Binder substitutions at a helix-and-loop site on a DUF4262 protein

A surface that mixes hydrocarbon, exposed backbone and charge poses a chemical problem: a binder has to cover the greasy parts without stranding polar groups away from water. The target here, a DUF4262 domain-containing protein from Actinomycetota, offered such a surface to a 64-residue helical minibinder. All structures and binding outcomes below came from prediction, and none was measured.

Target sequence: MSELQYEPMEHMEKLQWMLDTNGWGIEPVKPITGDSPRAGYSYTFGLKSLIGYPDLAIFGLAPAAARGLLDLIITHLRSGGELPVGQPFNGLLDNDLVSVLVDVALPRHAALFPTLPLIYKNDEWQVRQFIWPDRSGALPWDDTWPEELRFAQPILNSF

Starting binder: MDEKEKFYELYELLKSSKGNKIFKEVAEEFKEEYEAAKDPKYRKIILELFWTYLFIVFKKYLKR

The predicted pose of the binder on its target:
């Protein structure tokens, strides 16, 4: 019973401090290794309340790298910019590379984002996954996407 | 040059770009993951991710 309801005081204090200080924060999630592996990822919390935008997730990149990309995206959004969903766009990354935002298929993937129901205290939140390209400009659904990167960037817009 | 040598070459390049704390943090993250990975397949993936990260954002961070 107590462990299912346990939330470390230091973790909750950090989440609240980030919200009080910046209006949003980032939750890094370590990869799982072994027989049923899953790539690591990072996701935001607080964007819904701060700017009315779904929270963002990035897969495959380590936390500092993911934070850098999330900062670029959020800076663009807070300046009044818009980003299409489901359509490639450039201007965010170097070398005219395109990226894509997709809506995460909830409730199928909701368990990946446990901080969101904790912070919002409801089930009305949404997540968008930022899809980064490889060095050739390929996206994960392209035939030229490197096989070694397939594990790193699962695509969460379907079941 | 083998993949291990390529990894540490990228690591030293990014770490030597002094004056940018974000790059130093990213380089140390990739190094930690690379050295912790026991499977050569995962090491290859980490190298490709490191190179991809630099390719997609390196210039953006030089201007910040």

The binder's second helix lay against the target's Ala62 to Ala65. Its third helix ran from the target's Glu148 and Leu149, past Trp132 and Arg135, to the loop around Asp94. Each variant was built on the running best, initially the starting binder. Substituted residues always belong to the binder, and the partners they touch to the target.

The first variant had methionine in place of Phe55 and serine in place of Ile56. Both original side chains touched the target's Leu97, and Phe55 also met Asn95 and Arg135. The complex was predicted to form less readily. Backbone hydrogen bonds to Asn95 and Asp94 survived and Ser56 touched Leu93, but neither new residue reached Leu97. A small polar serine probably suited these leucines poorly, though the substitutions were not separated.

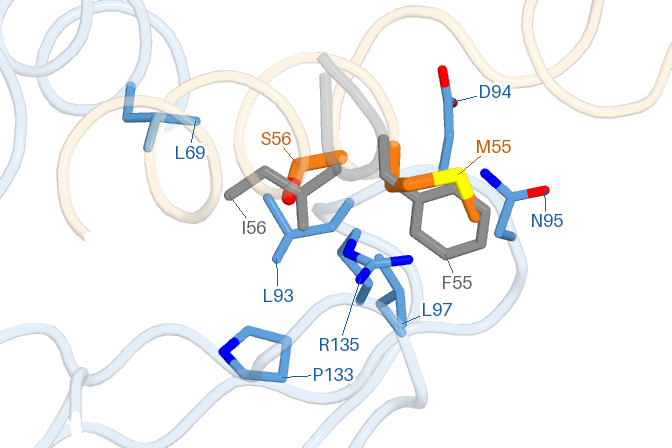
Methionine in place of Phe55 and serine in place of Ile56 near the target's Asp94, Asn95 and Leu97, with old side chains gray, new ones orange and target residues blue. Here and below, any dashes link polar atoms that lie close in one sampled model; some don't hold up in repeat predictions, and the text doesn't count them.

Next came tyrosine in place of Phe30, which had no steady contact with the target. The model estimated that this boosted binding, and the variant became the running best. Tyr30 rested against the target's Ala62 and hydrogen-bonded to its backbone, while the binder's Ile56 gained Leu93. The added hydroxyl apparently gave an idle ring a polar anchor.

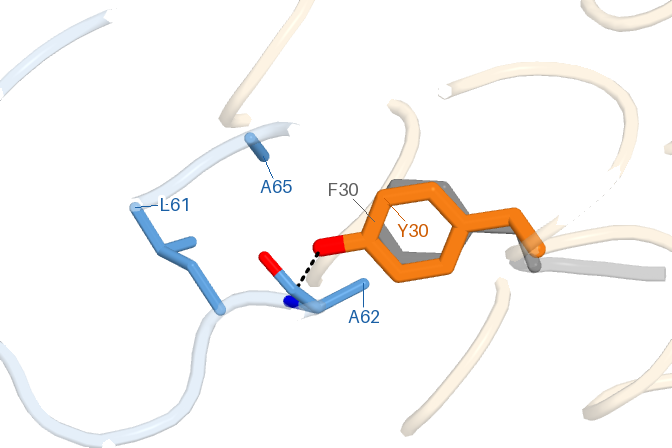
Tyrosine in place of Phe30 beside the target's Leu61, Ala62 and Ala65.

Serine was tried in place of Glu29, which lay along the target's Ala62, Pro63 and Ala64 and hydrogen-bonded to the Ala64 backbone. Predicted engagement fell relative to the running best. Ser29 only grazed those residues and lost the bond, probably because it was too short to reach the start of the target helix.

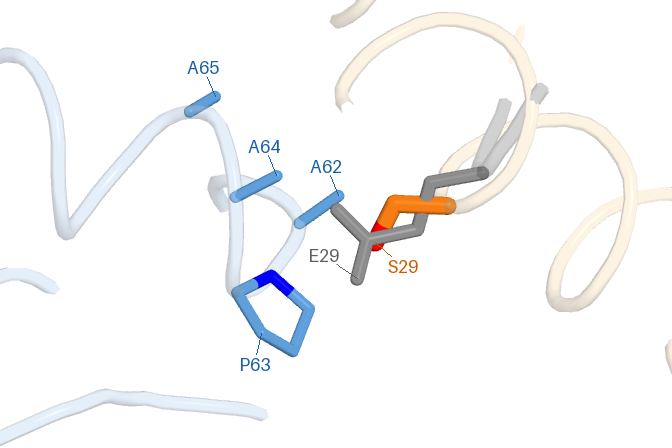
Serine in place of Glu29 beside the target's Ala62 to Ala65.

With threonine in place of Ile45, which leaned on the target's Glu148, the complex was expected to form about as readily. Thr45 kept that contact and added a hydrogen bond to the Glu148 backbone. The bond may merely have offset the loss of hydrocarbon surface, and isoleucine stayed.

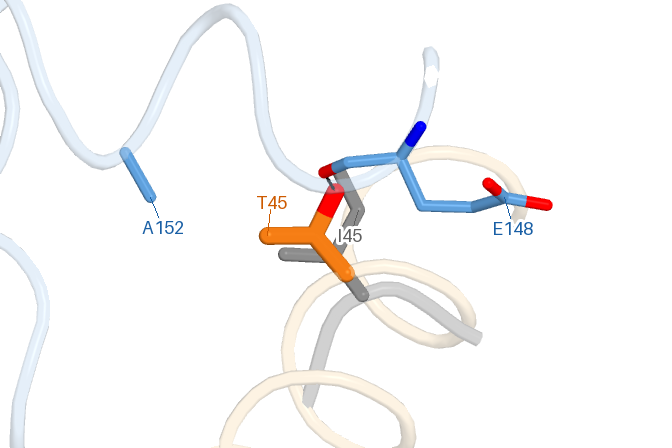
Threonine in place of Ile45 near the target's Glu148 and Ala152.

Another variant put arginine in place of Glu48, which formed a salt bridge with the target's Arg135, touched Leu149 and sat against the like-charged Glu148. The model estimated diminished binding. Arg48 bridged to Glu148 and reached Pro146, but now brought positive charge close to Arg135. Of the two possible pairings, the one with Arg135 seemed to matter more.

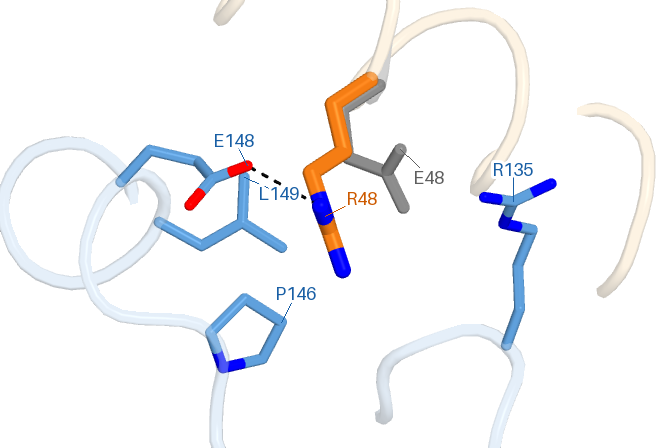
Arginine in place of Glu48 among the target's Arg135, Pro146, Glu148 and Leu149.

Threonine then went in place of Val26, which covered the target's Ala64 and Ala65. Computed engagement was comparable to the running best, which kept its valine. Thr26 exchanged the nonpolar contacts for a hydrogen bond to the Ala65 backbone, apparently an even trade between side chains of similar shape.

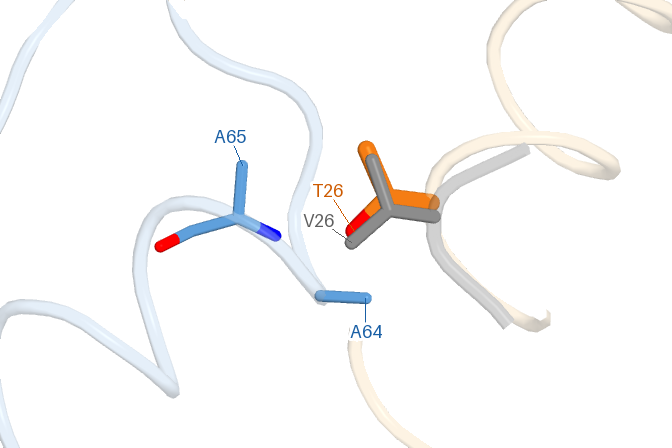
Threonine in place of Val26 beside the target's Ala64 and Ala65.

Phenylalanine was tested in place of Leu49, which nestled among the target's Gly60, Trp132, Leu149 and Ala152. The complex was predicted to form less readily. Phe49 had the same neighbours, so the contacts did not explain the loss. A rigid ring may have fitted the space less comfortably than leucine.

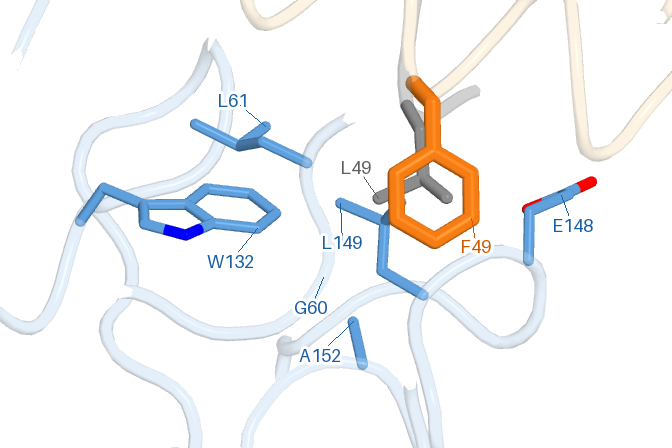
Phenylalanine in place of Leu49 among the target's Gly60, Trp132, Leu149 and Ala152.

The next substitution was proline in place of Glu33, which only brushed the target's Ala62 and Pro63. The model estimated greatly diminished binding and could not place the binder reliably. Proline lacks the amide hydrogen that a helix needs, so it probably disturbed the second helix, which carried the binder's Glu29 and Tyr30.

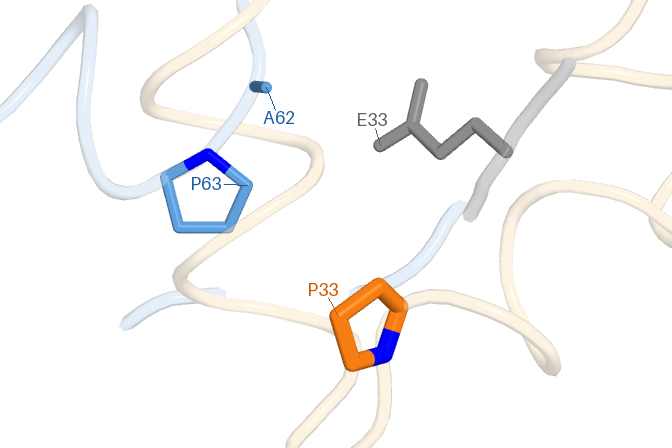
Proline in place of Glu33, laid onto the earlier design's pose near the target's Ala62 and Pro63.

Phenylalanine in place of Leu49, beside the target's Trp132 and Leu149, was then combined with leucine in place of Phe55, which touched Asn95, Leu97 and Arg135. Predicted engagement dropped far below the running best, and no dependable bound arrangement emerged. The drop exceeded that for Phe49 alone, suggesting that Leu55 added to the harm, at least in this combination.

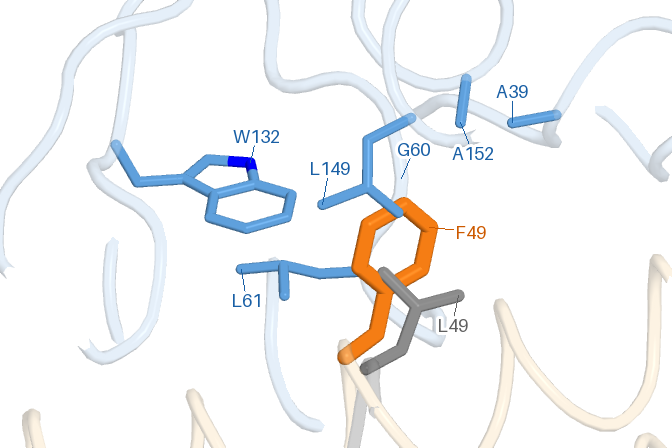
Phenylalanine in place of Leu49 near the target's Leu61, Trp132 and Leu149.

Arginine was placed at the position of Ile56, which touched the target's Leu93 and Leu97 and shared a backbone hydrogen bond with Asp94. The complex was expected to form far less readily, and its geometry was left uncertain. A charged group among these leucines would probably give up water with little in return.

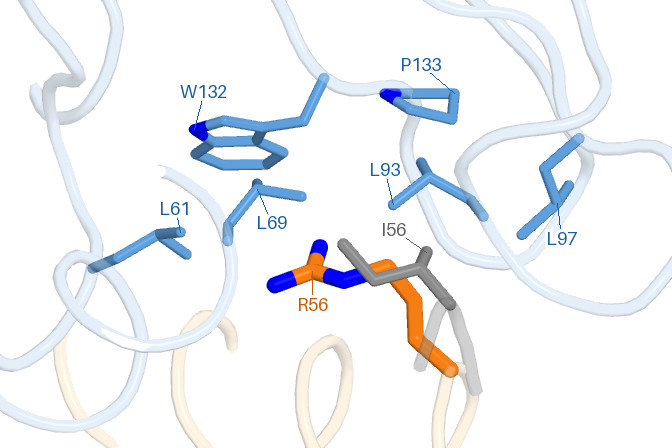
Arginine in place of Ile56 among the target's Leu69, Leu93, Leu97 and Trp132.

Methionine followed in place of Lys60, which touched the target's Leu93, hydrogen-bonded to the Gly91 backbone and bonded to Asp94 through its own backbone. The model estimated that this diminished binding. Met60 met Leu69, Leu72 and Leu93 but lost the hydrogen bonds. The extra nonpolar contact apparently did not repay the lost hold on the loop.

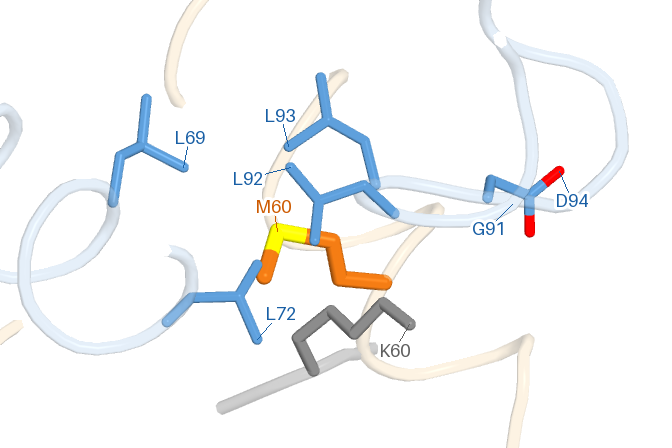
Methionine in place of Lys60 near the target's Leu69, Leu72, Gly91, Leu93 and Asp94.

One variant paired valine in place of Ile56, next to the target's Leu93 and Leu97, with tyrosine in place of Phe58, whose backbone bonded to Asp94. Computed engagement was reduced relative to the running best. Val56 kept its partners and added Pro133, whereas Tyr58 lost the bond and hardly met Asp94. Either the shorter side chain or the looser hold on Asp94 could have been responsible.

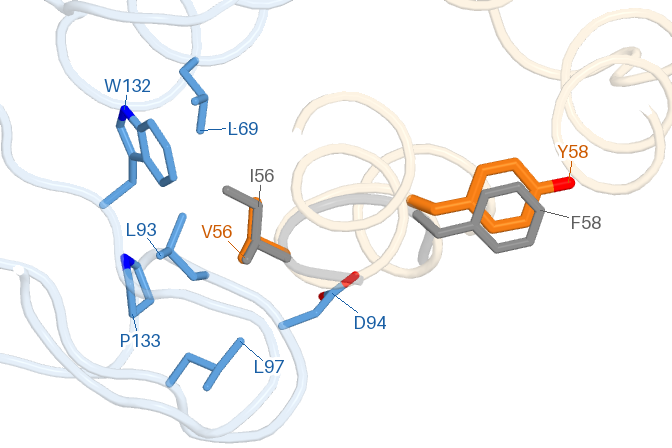
Valine in place of Ile56 and tyrosine in place of Phe58 near the target's Leu93, Asp94, Leu97 and Pro133.

Glycine in place of Glu48, the salt-bridge partner of the target's Arg135, came with phenylalanine in place of Val57, which touched Leu69. The complex was predicted to form less readily. Phe57 extended to Leu72 and Leu93, but Gly48 gave up the bridge and most of its contact with Leu149. That loss, and glycine's weak preference for helices, offered a plausible explanation, although the ring's own effect remained unknown.

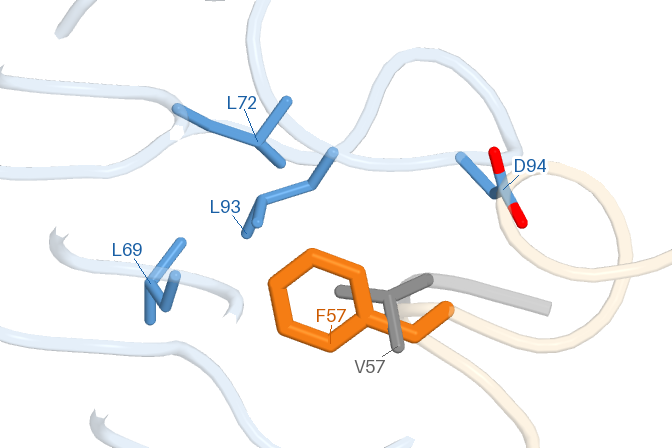
Phenylalanine in place of Val57 beside the target's Leu69, Leu72 and Leu93.

Methionine was then tried in place of Ile56, the neighbour of the target's Leu93 and Leu97. The model estimated a boost in binding, and this became the running best. Met56 kept Leu93 and the backbone bond to Asp94 while exchanging Leu97 for Trp132. A longer, flexible, uncharged chain seemed to reach into this hydrophobic recess better than a branched one.

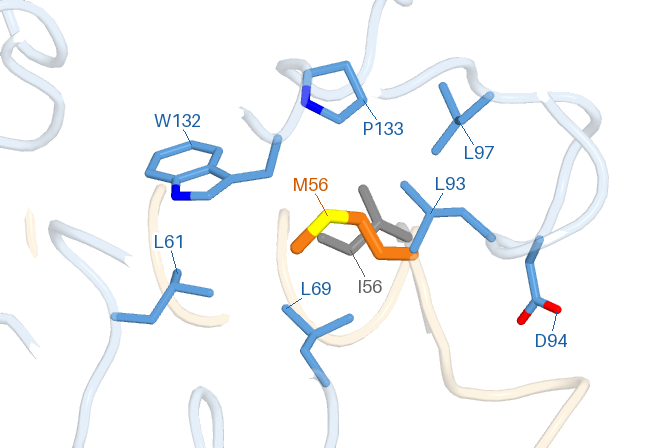
Methionine in place of Ile56 among the target's Leu69, Leu93, Leu97 and Trp132.

The following variant had arginine in place of Met56, which touched the target's Leu93 and Trp132, and tryptophan in place of Val57, which touched Leu69. Predicted engagement was sharply reduced relative to the running best, with no trustworthy placement of the binder. Arg56 alone had done the same earlier, so little could be inferred about the tryptophan.

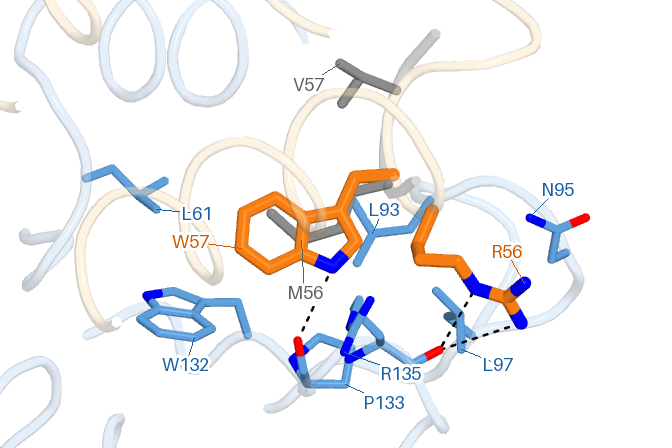
Arginine in place of Met56 and tryptophan in place of Val57 near the target's Leu93, Leu97 and Trp132.

Isoleucine in place of Thr52, which met the target's Trp132 and Asp134, was tested with glutamate in place of Phe55, which met Asn95, Leu97 and Arg135. The complex was expected to form more readily, and both were carried forward. Ile52 kept the same partners, Glu55 retained Arg135 and the backbone bond to Asn95, and the binder's Met56 gained Leu69. Isoleucine may have covered the tryptophan better, and an acid may have suited the nearby arginine, though no salt bridge appeared. Neither was tested alone.

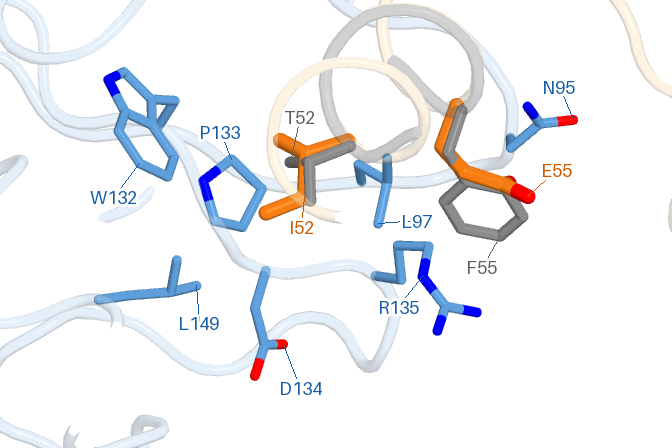
Glutamate in place of Phe55 and isoleucine in place of Thr52 near the target's Asn95, Trp132, Asp134 and Arg135.

Leucine in place of Ile22, which touched the target's Ala64, was combined with phenylalanine in place of Tyr53, which touched Ala65 and Leu69. The model estimated that the pair boosted binding, and both were kept. Leu22 added Gly68, Phe53 retained only Ala65, and the binder's Lys60 engaged Leu72, Leu93 and Asp94. The binder may have settled more closely against the target helix, but the gain could not be assigned to either substitution.

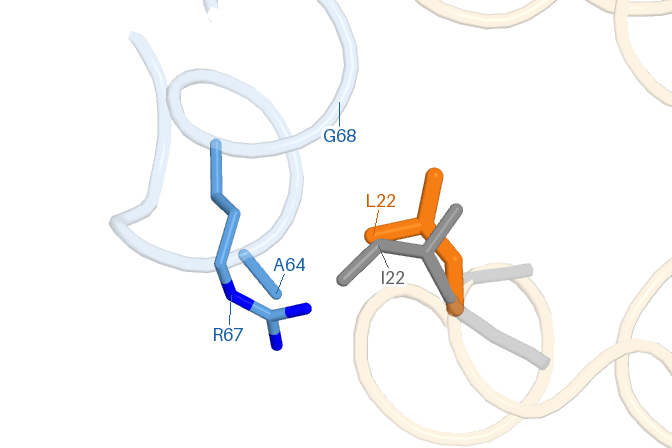
Leucine in place of Ile22 beside the target's Ala64, Arg67 and Gly68.

That variant was the best overall, with a confidently modelled interface and predicted binding far better than at the start. It carried Leu22, Tyr30, Ile52, Phe53, Glu55 and Met56.

Final binder: MDEKEKFYELYELLKSSKGNKLFKEVAEEYKEEYEAAKDPKYRKIILELFWIFLEMVFKKYLKR

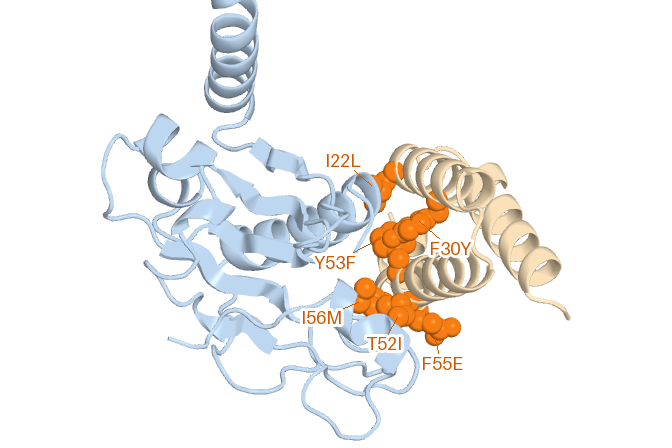
The final complex, with the target pale blue, the binder pale orange and the side chains that differ from the start as orange spheres.

The predictions favored a nonpolar centre held by polar contacts at its edges. On the binder, that meant flexible methionine at 56 among the target's Leu69, Leu93 and Trp132, and leucine at 49 beside Trp132 and Leu149. Binder positions 29 and 30 suited glutamate and tyrosine, which reached the target backbone at Ala64 and Ala62. Position 48 suited an acid facing the target's Arg135, and position 60 suited lysine, with the surrounding binder backbone bonded to the target's Asp94 and Asn95. Ile52 with Glu55, and Leu22 with Phe53, were favored as pairs, while threonine at 26 or 45 made little difference.

The predictions argued most strongly against arginine at binder position 56, proline at 33, and phenylalanine at 49 combined with leucine at 55. They also disfavored that ring at 49 alone, shortening Glu29, reversing the charge at 48, and trading the hydrogen bonds of Lys60 for more hydrophobic contact.